The target was Carrier domain-containing protein: MSARLRIIAAMKQIAEEQKVKLPPLADDLTLNETGFDSLAFAILVARLEDDLGVDPFTLAEDAVFPHTVGDFIRAYENVPA

The starting nanobody, numbered sequentially along its chain, was: EVQLVESGGGLVQPGGSLRLSCAASGFRSFSRYAIGWVRRAPGKGEELVATIHPSNGKTWYADSVKGRFTISADISKNTAYLQMNSLRVEDTAVYYCAKVIQLWPDQLLFAHWGQGTLVTVSS

The predicted pose of the binder on its target:
């Protein structure tokens, strides 16, 4: 399963668990528009690290922060294996 | 799975020192992750105490501990440390280590919390 599909599945699973009604997860949907709070995103990143073995959102001086779902997904796709 | 385990807490008199350890397992590359120490005093909220990025050694300290606490990392042991000197009664808290995540510029998130280690500073 691709990283994109795994990320989308994780978001849907967490939304169900946190009782969040997700809009369609198009690439241009902003992270704020997902309805996730900070706890939900922390859970998401932790689960994706366990599943995919990487976390692209570590603290860095030159970090580029994701704005949209597409940005979030691309951060994982751009990490070398 | 990623796990962080704290140790090194205990009872110490004011002016004393303790060294806390945060042993990590399950990371593909420990050096890529920022680690933070967060403390919770009884009846109080959480306070971020210090962070380190092991790959470049960059650190940050809360003003309440600056000059007294030193965070470090040993990449070969997948372990972060918090050296706490000149301890005060107000440093009494449960100390947790966690992985630091940042999705936006003005807020940090924390994951893979450890179980905590109790530090009691009392005469």
């Amino acid at each position: 399963m691709s990283a994109r599909l795994r990320i989308i599945a994780a978001m849907k699973q967490i939304a169900e668990e946190q009782k969040v009604k997700l809009p369609p997860l198009a690439d241009d949907l902003t992270l704020n528009e997902t309805g996730f709070d900070s706890l939900a995103f922390a859970i998401l990143v932790a689960r994706l690290e366990d599943d995919l073995g990487v976390d692209p959102f570590t603290l860095a001086e030159d970090a580029v922060f994701p704005h949209t779902v597409g940005d979030f997904i691309r951060a994982y796709e751009n990490v070398p294996a | 799975e990623v796990q962080l385990v704290e140790s090194g807490g205990g009872l110490v008199q004011p002016g004393g020192s303790l060294r806390l350890s945060c042993a990590a397992s399950g990371f593909r590359s420990f050096s890529r992750y920022a680690i933070g120490w967060v403390r919770r005093a009884p009846g109080k909220g959480e306070e971020l105490v210090a962070t380190i990025h092991p790959s470049n050694g960059k650190t940050w300290y809360a003003d309440s501990v600056k000059g007294r606490f030193t965070i470090s990392a040993d990449i070969s042991k997948n372990t972060a440390y918090l050296q706490m000197n000149s301890l005060r009664v107000e440093d009494t808290a449960v100390y947790y280590c966690a992985k630091v995540i940042q999705l936006w510029p003005d807020q940090l998130l924390f994951a893979h919390w450890g179980q905590g280690t109790l530090v009691t500073v009392s005469s």

All structures were predicted, and all changes in binding were computed from those structures rather than measured.

## Design 1: W104Y

The W104Y variant showed essentially unchanged predicted binding. In the binder's CDR3, W104 had rested against target F41, whereas the tyrosine formed a hydrogen bond with target N32. The polar contact may have offset the lost aromatic packing. The starting sequence remained the working design.

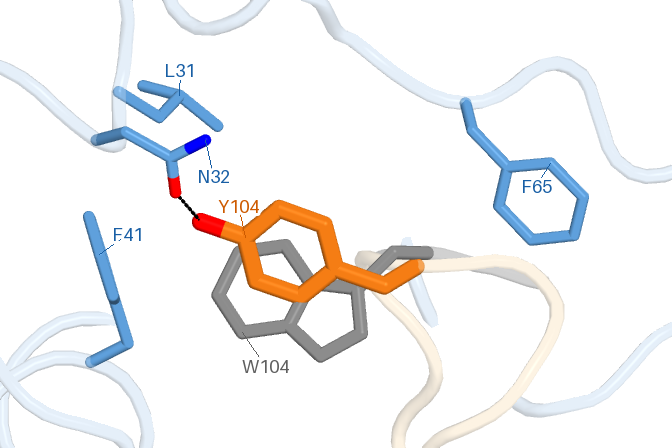
W104Y near target L31, N32, F41 and F65, with the old side chain in gray, the new one in orange and target residues in blue. These views use one predicted model apiece and draw its polar contacts as dashes; a bond that most other predictions lack is treated as absent in the text.

## Design 2: R32Y and L108G

The expected effect of R32Y with L108G on affinity was strongly detrimental. R32 in CDR1 had hydrogen-bonded through its backbone to target T58, and L108 in CDR3 had only grazed target L59. No reliable complex was predicted, and the loss could not be assigned to either mutation.

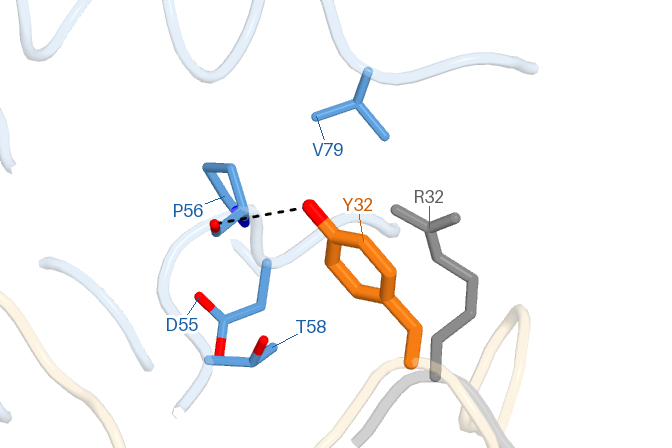
R32Y with target D55, P56, T58 and V79.

## Design 3: P105D

Our calculations indicated that P105D disfavored complex formation. P105 in CDR3 had lain against target F65, and the variant could not be placed with confidence. A charged aspartate is probably a poor partner for that aromatic ring, and removing proline may also have loosened the loop.

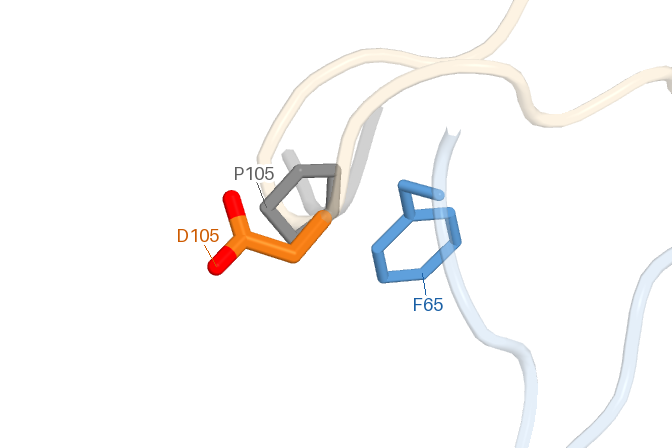
P105D beside target F65.

## Design 4: L103I

For L103I, predicted binding was flat. L103 in CDR3 had sat among target F41, F57, P66 and F72. Isoleucine retained these contacts except that with F72, while binder I101 gained packing against target F57. This hydrophobic patch appeared to accept either aliphatic shape, and the mutation was not kept.

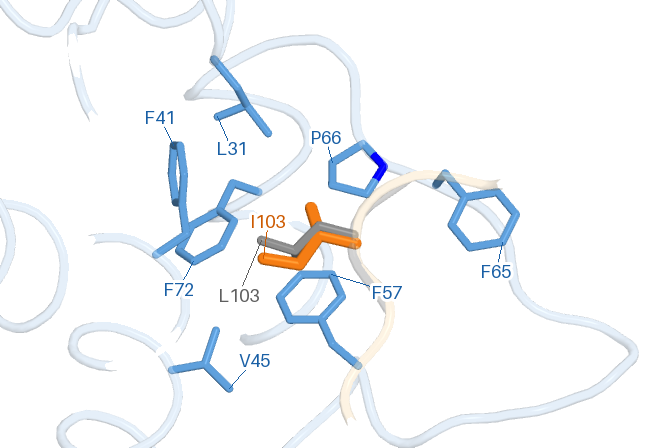
L103I among target L31, F41, V45, F57, F65, P66 and F72.

## Design 5: T51F

Set against the working design, the T51F variant was predicted to be an equivalent binder. T51 in CDR2 had scarcely reached target L59, and the larger phenylalanine packed against it. The added nonpolar contact brought no evident benefit, so threonine was retained.

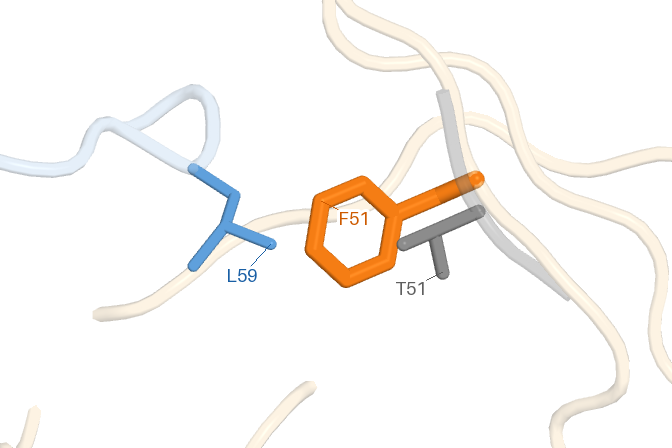
T51F beside target L59.

## Design 6: I101V and Q102M

The variant carrying I101V and Q102M showed much poorer predicted binding. In CDR3, I101 had contacted target V45, while Q102 had paired its backbone with that of target F57 and packed against target L59 and F65. No dependable bound structure emerged. Shortening residue 101 or replacing the amide at 102 may have unsettled this segment, but their effects were not separated.

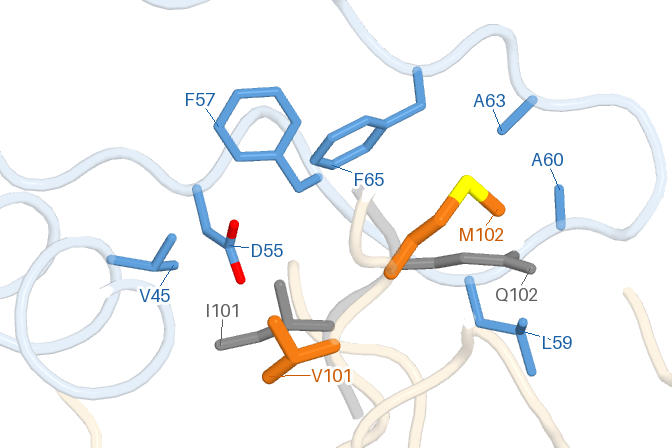
I101V and Q102M with target V45, D55, F57, L59, A60, A63 and F65.

## Design 7: L109V

The computed effect of L109V on affinity was strongly detrimental. L109 in CDR3 had lain across S38, F41 and A42 of a target helix, and the variant's binding mode was uncertain. Valine is shorter and branches closer to the backbone, which may have suited this part of the loop poorly.

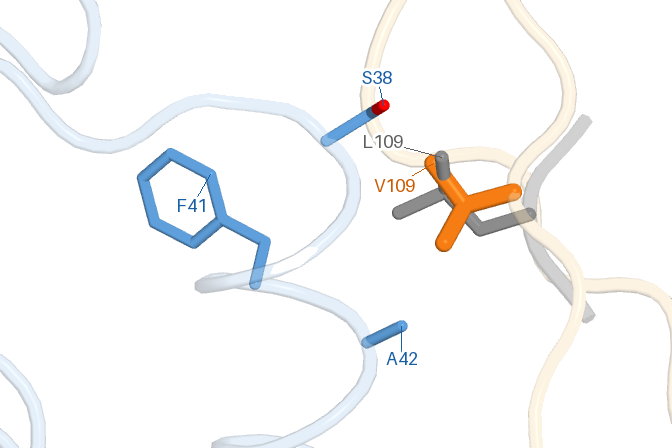
L109V with target S38, F41 and A42.

## Design 8: L103I and L109S

Our calculations indicated that L103I with L109S was roughly neutral toward complex formation. Binder I103 again contacted target F41, F57 and P66, while S109 lost the leucine's packing and only brushed target S38 and A42. Lost bulk alone therefore seemed insufficient to account for the L109V result, and the contacts did not explain why serine was tolerated here. Neither mutation was kept.

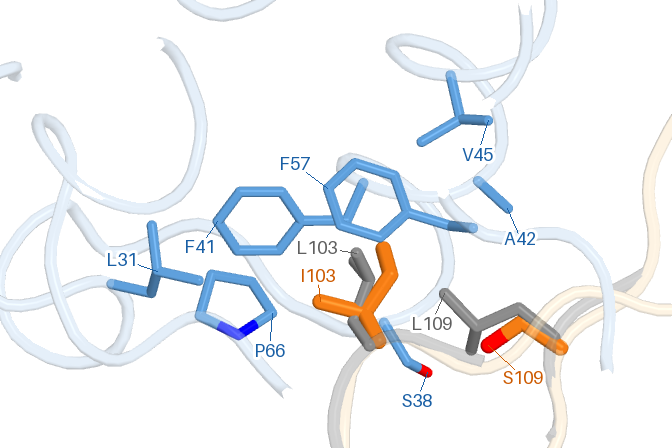
L103I and L109S with target L31, S38, F41, A42, V45, F57 and P66.

## Design 9: K99R and W104F

For K99R with W104F, modelled binding stayed level. K99 in CDR3 had formed salt bridges with target E49 and D55, and arginine kept only the bridge to E49. Binder F104 preserved packing with target F41 and also reached target L31. Elsewhere, binder Q102 gained a hydrogen bond to target A60, while binder V2 and H112 lost theirs to target D50 and E49, respectively. These changes may have cancelled out, and the working design was unchanged.

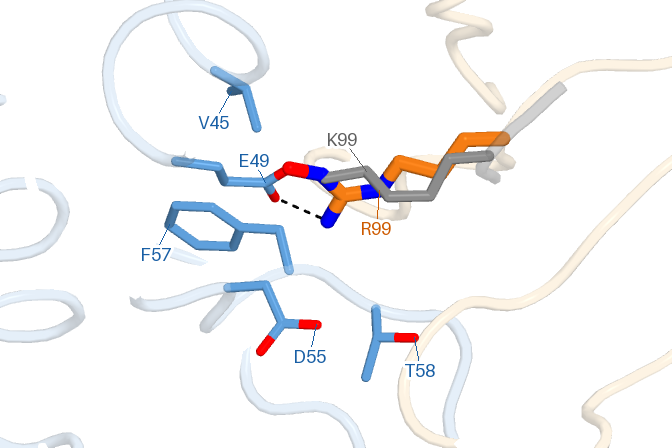
K99R with target V45, E49, D55, F57 and T58.

## Design 10: F27K and Q102M

Relative to the working design, the variant with F27K and Q102M was predicted to be a far weaker binder. F27 in CDR1 had leaned on target E49, and Q102 had engaged target F57, L59 and F65. The new contacts could not be modelled reliably. Q102M was shared with design 6, which cast suspicion on it without isolating its effect.

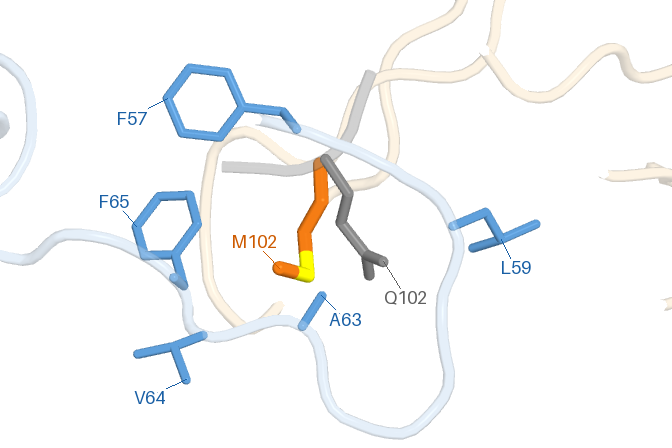
Q102M with target F57, L59, A63, V64 and F65.

## Design 11: H53I

The H53I variant showed better predicted binding and became the working design. H53 in CDR2 had hydrogen-bonded to the backbone of target L59, whereas isoleucine lightly touched target L59 and A60. Binder V100 gained a backbone hydrogen bond with target L59, and binder I101 gained packing with target F57. Both contacts had also appeared in the neutral designs 1, 5 and 8, so they did not explain the gain by themselves. A nonpolar side chain may simply have suited this stretch of the target loop better.

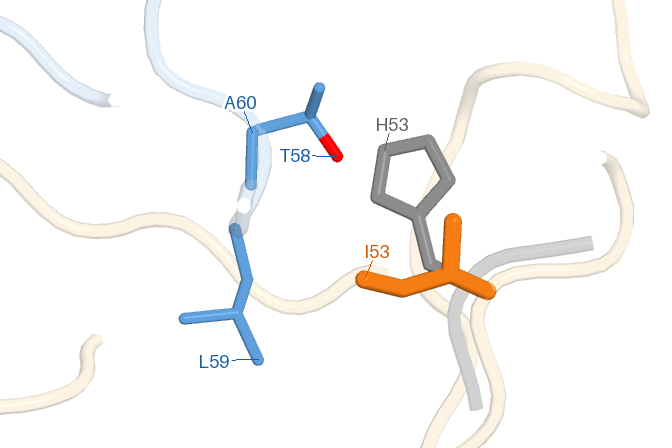
H53I with target T58, L59 and A60.

## Design 12: R28H

No appreciable effect on affinity was expected from R28H. In the H53I background, R28 in CDR1 had made only glancing contact with target G53, V54, P80 and A81. Histidine settled against target G53, apparently a minor change at a loosely engaged position, and was not carried forward.

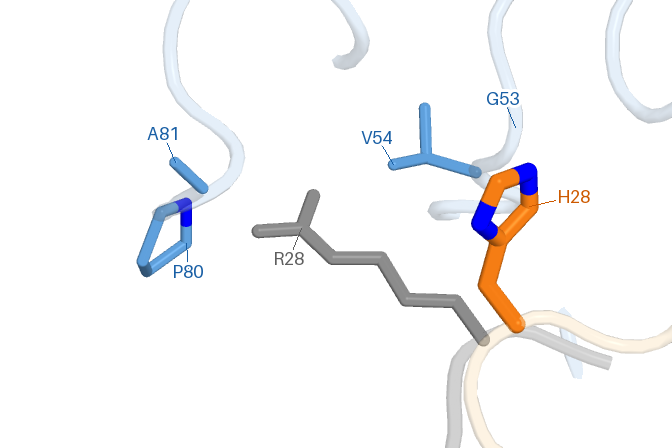
R28H with target G53, V54, P80 and A81.

## Design 13: P105M

Our calculations indicated that P105M disfavored association with the target. Methionine packed against target F65 as proline had, so the contacts did not explain the decline. Together with P105D, this suggested that proline's constraint on the CDR3 backbone mattered beyond its nonpolar surface.

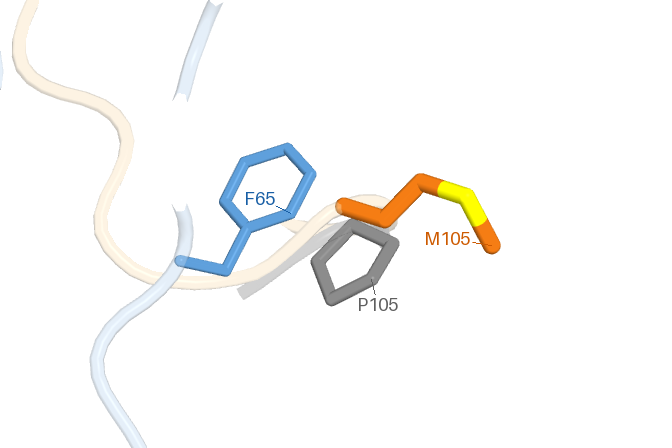
P105M beside target F65.

## Design 14: I101M and L109N

For I101M with L109N, predicted binding was sharply down. In the working design, I101 had contacted target V45 and F57, and L109 had contacted target S38 and A42. The variant gave no trustworthy complex. Flexible methionine or polar asparagine may have fitted these surfaces poorly, but neither was examined alone.

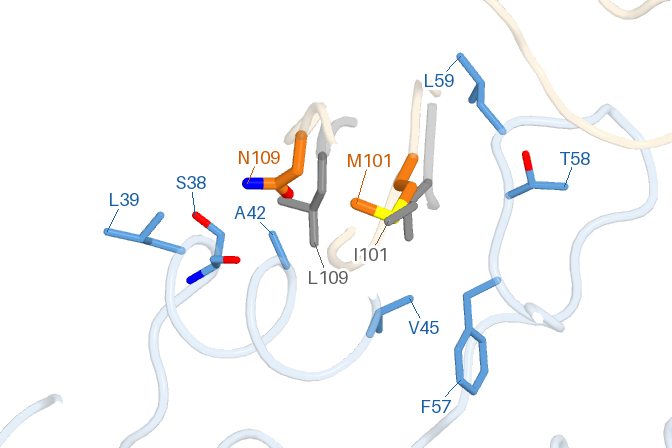
I101M and L109N with target S38, L39, A42, V45, F57, T58 and L59.

## Design 15: Y33S

Compared with the working design, the Y33S variant was predicted to be a stronger binder. Y33 in CDR1 had packed against target E49 and T58 and hydrogen-bonded to E49 and the backbone of target D55. Serine made only marginal contact with T58, while binder A111 gained packing against target A46. Removing the bulky ring may have eased crowding enough to outweigh the lost interactions. Y33S joined H53I in the working design.

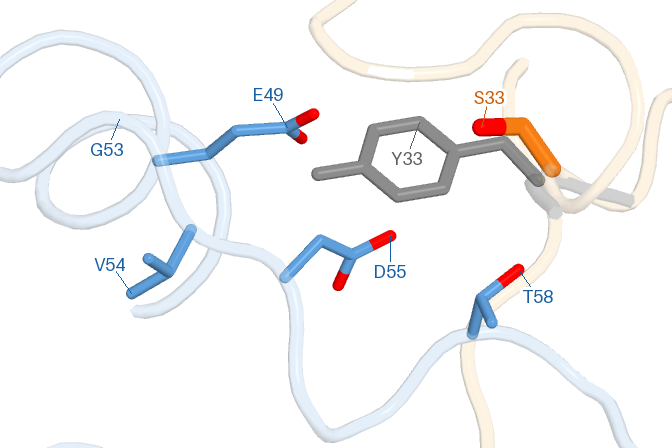
Y33S with target E49, G53, V54, D55 and T58.

## Design 16: S33N and P54V

The variant combining S33N and P54V showed better predicted binding, and both mutations were kept. Like serine, N33 only skimmed the target, now at E49 as well as T58. Neither proline nor valine at CDR2 position 54 made a consistent target contact. However, neighboring I53 now packed against target L59 and A60, and binder F27 against target E49, while binder A111 lost its contact with target A46. Replacing proline may have let CDR2 settle closer, although neither mutation could be credited alone.

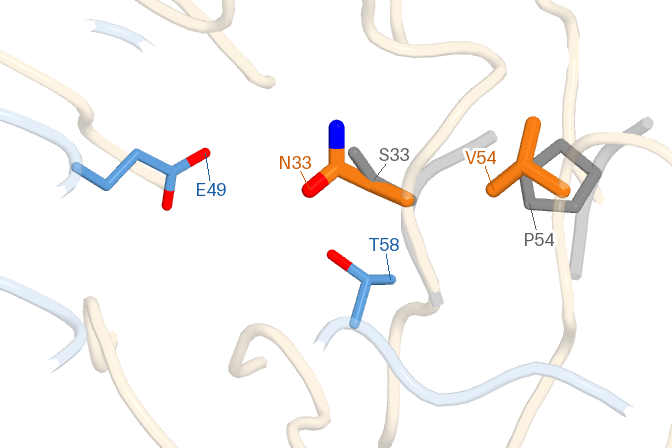
S33N and P54V with target E49 and T58.

## Final design and interface preferences

The best design carried Y33N, H53I and P54V and was predicted to bind far better than the start: EVQLVESGGGLVQPGGSLRLSCAASGFRSFSRNAIGWVRRAPGKGEELVATIIVSNGKTWYADSVKGRFTISADISKNTAYLQMNSLRVEDTAVYYCAKVIQLWPDQLLFAHWGQGTLVTVSS

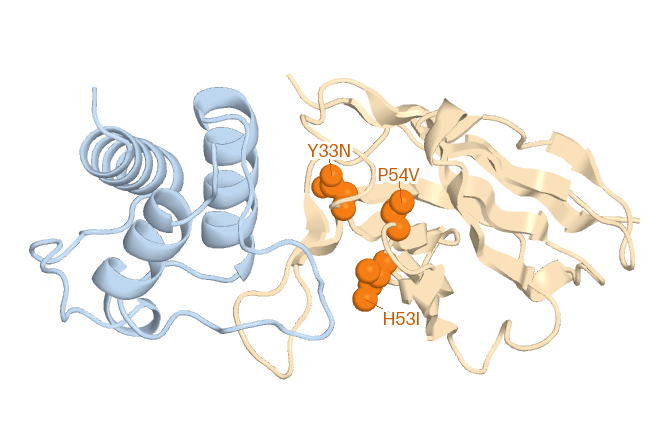
The final complex, with the target in pale blue, the binder in pale orange and side chains that differ from the start as orange spheres.

The predictions favored a largely hydrophobic CDR3 face, with I101, L103, W104 and P105 covering target F41, V45, F57, F65, P66 and F72. Leucine or isoleucine served at 103 and other aromatic rings were tolerated at 104, whereas proline was preferred at 105. Binder V100 and Q102 made backbone hydrogen bonds with target L59 and F57. Positive side chains complemented the acidic sites, with binder K99 bridging target E49 and D55 and binder K58 pairing with target E61.

Around this core, the predictions favored a small polar residue over tyrosine at binder position 33, isoleucine at 53, and valine at 54 in combination with N33. They argued against replacing P105 and against valine at 109, although serine was tolerated there alongside L103I. They also disfavored the pairs R32Y/L108G, I101V/Q102M, F27K/Q102M and I101M/L109N, whose individual contributions remained unresolved.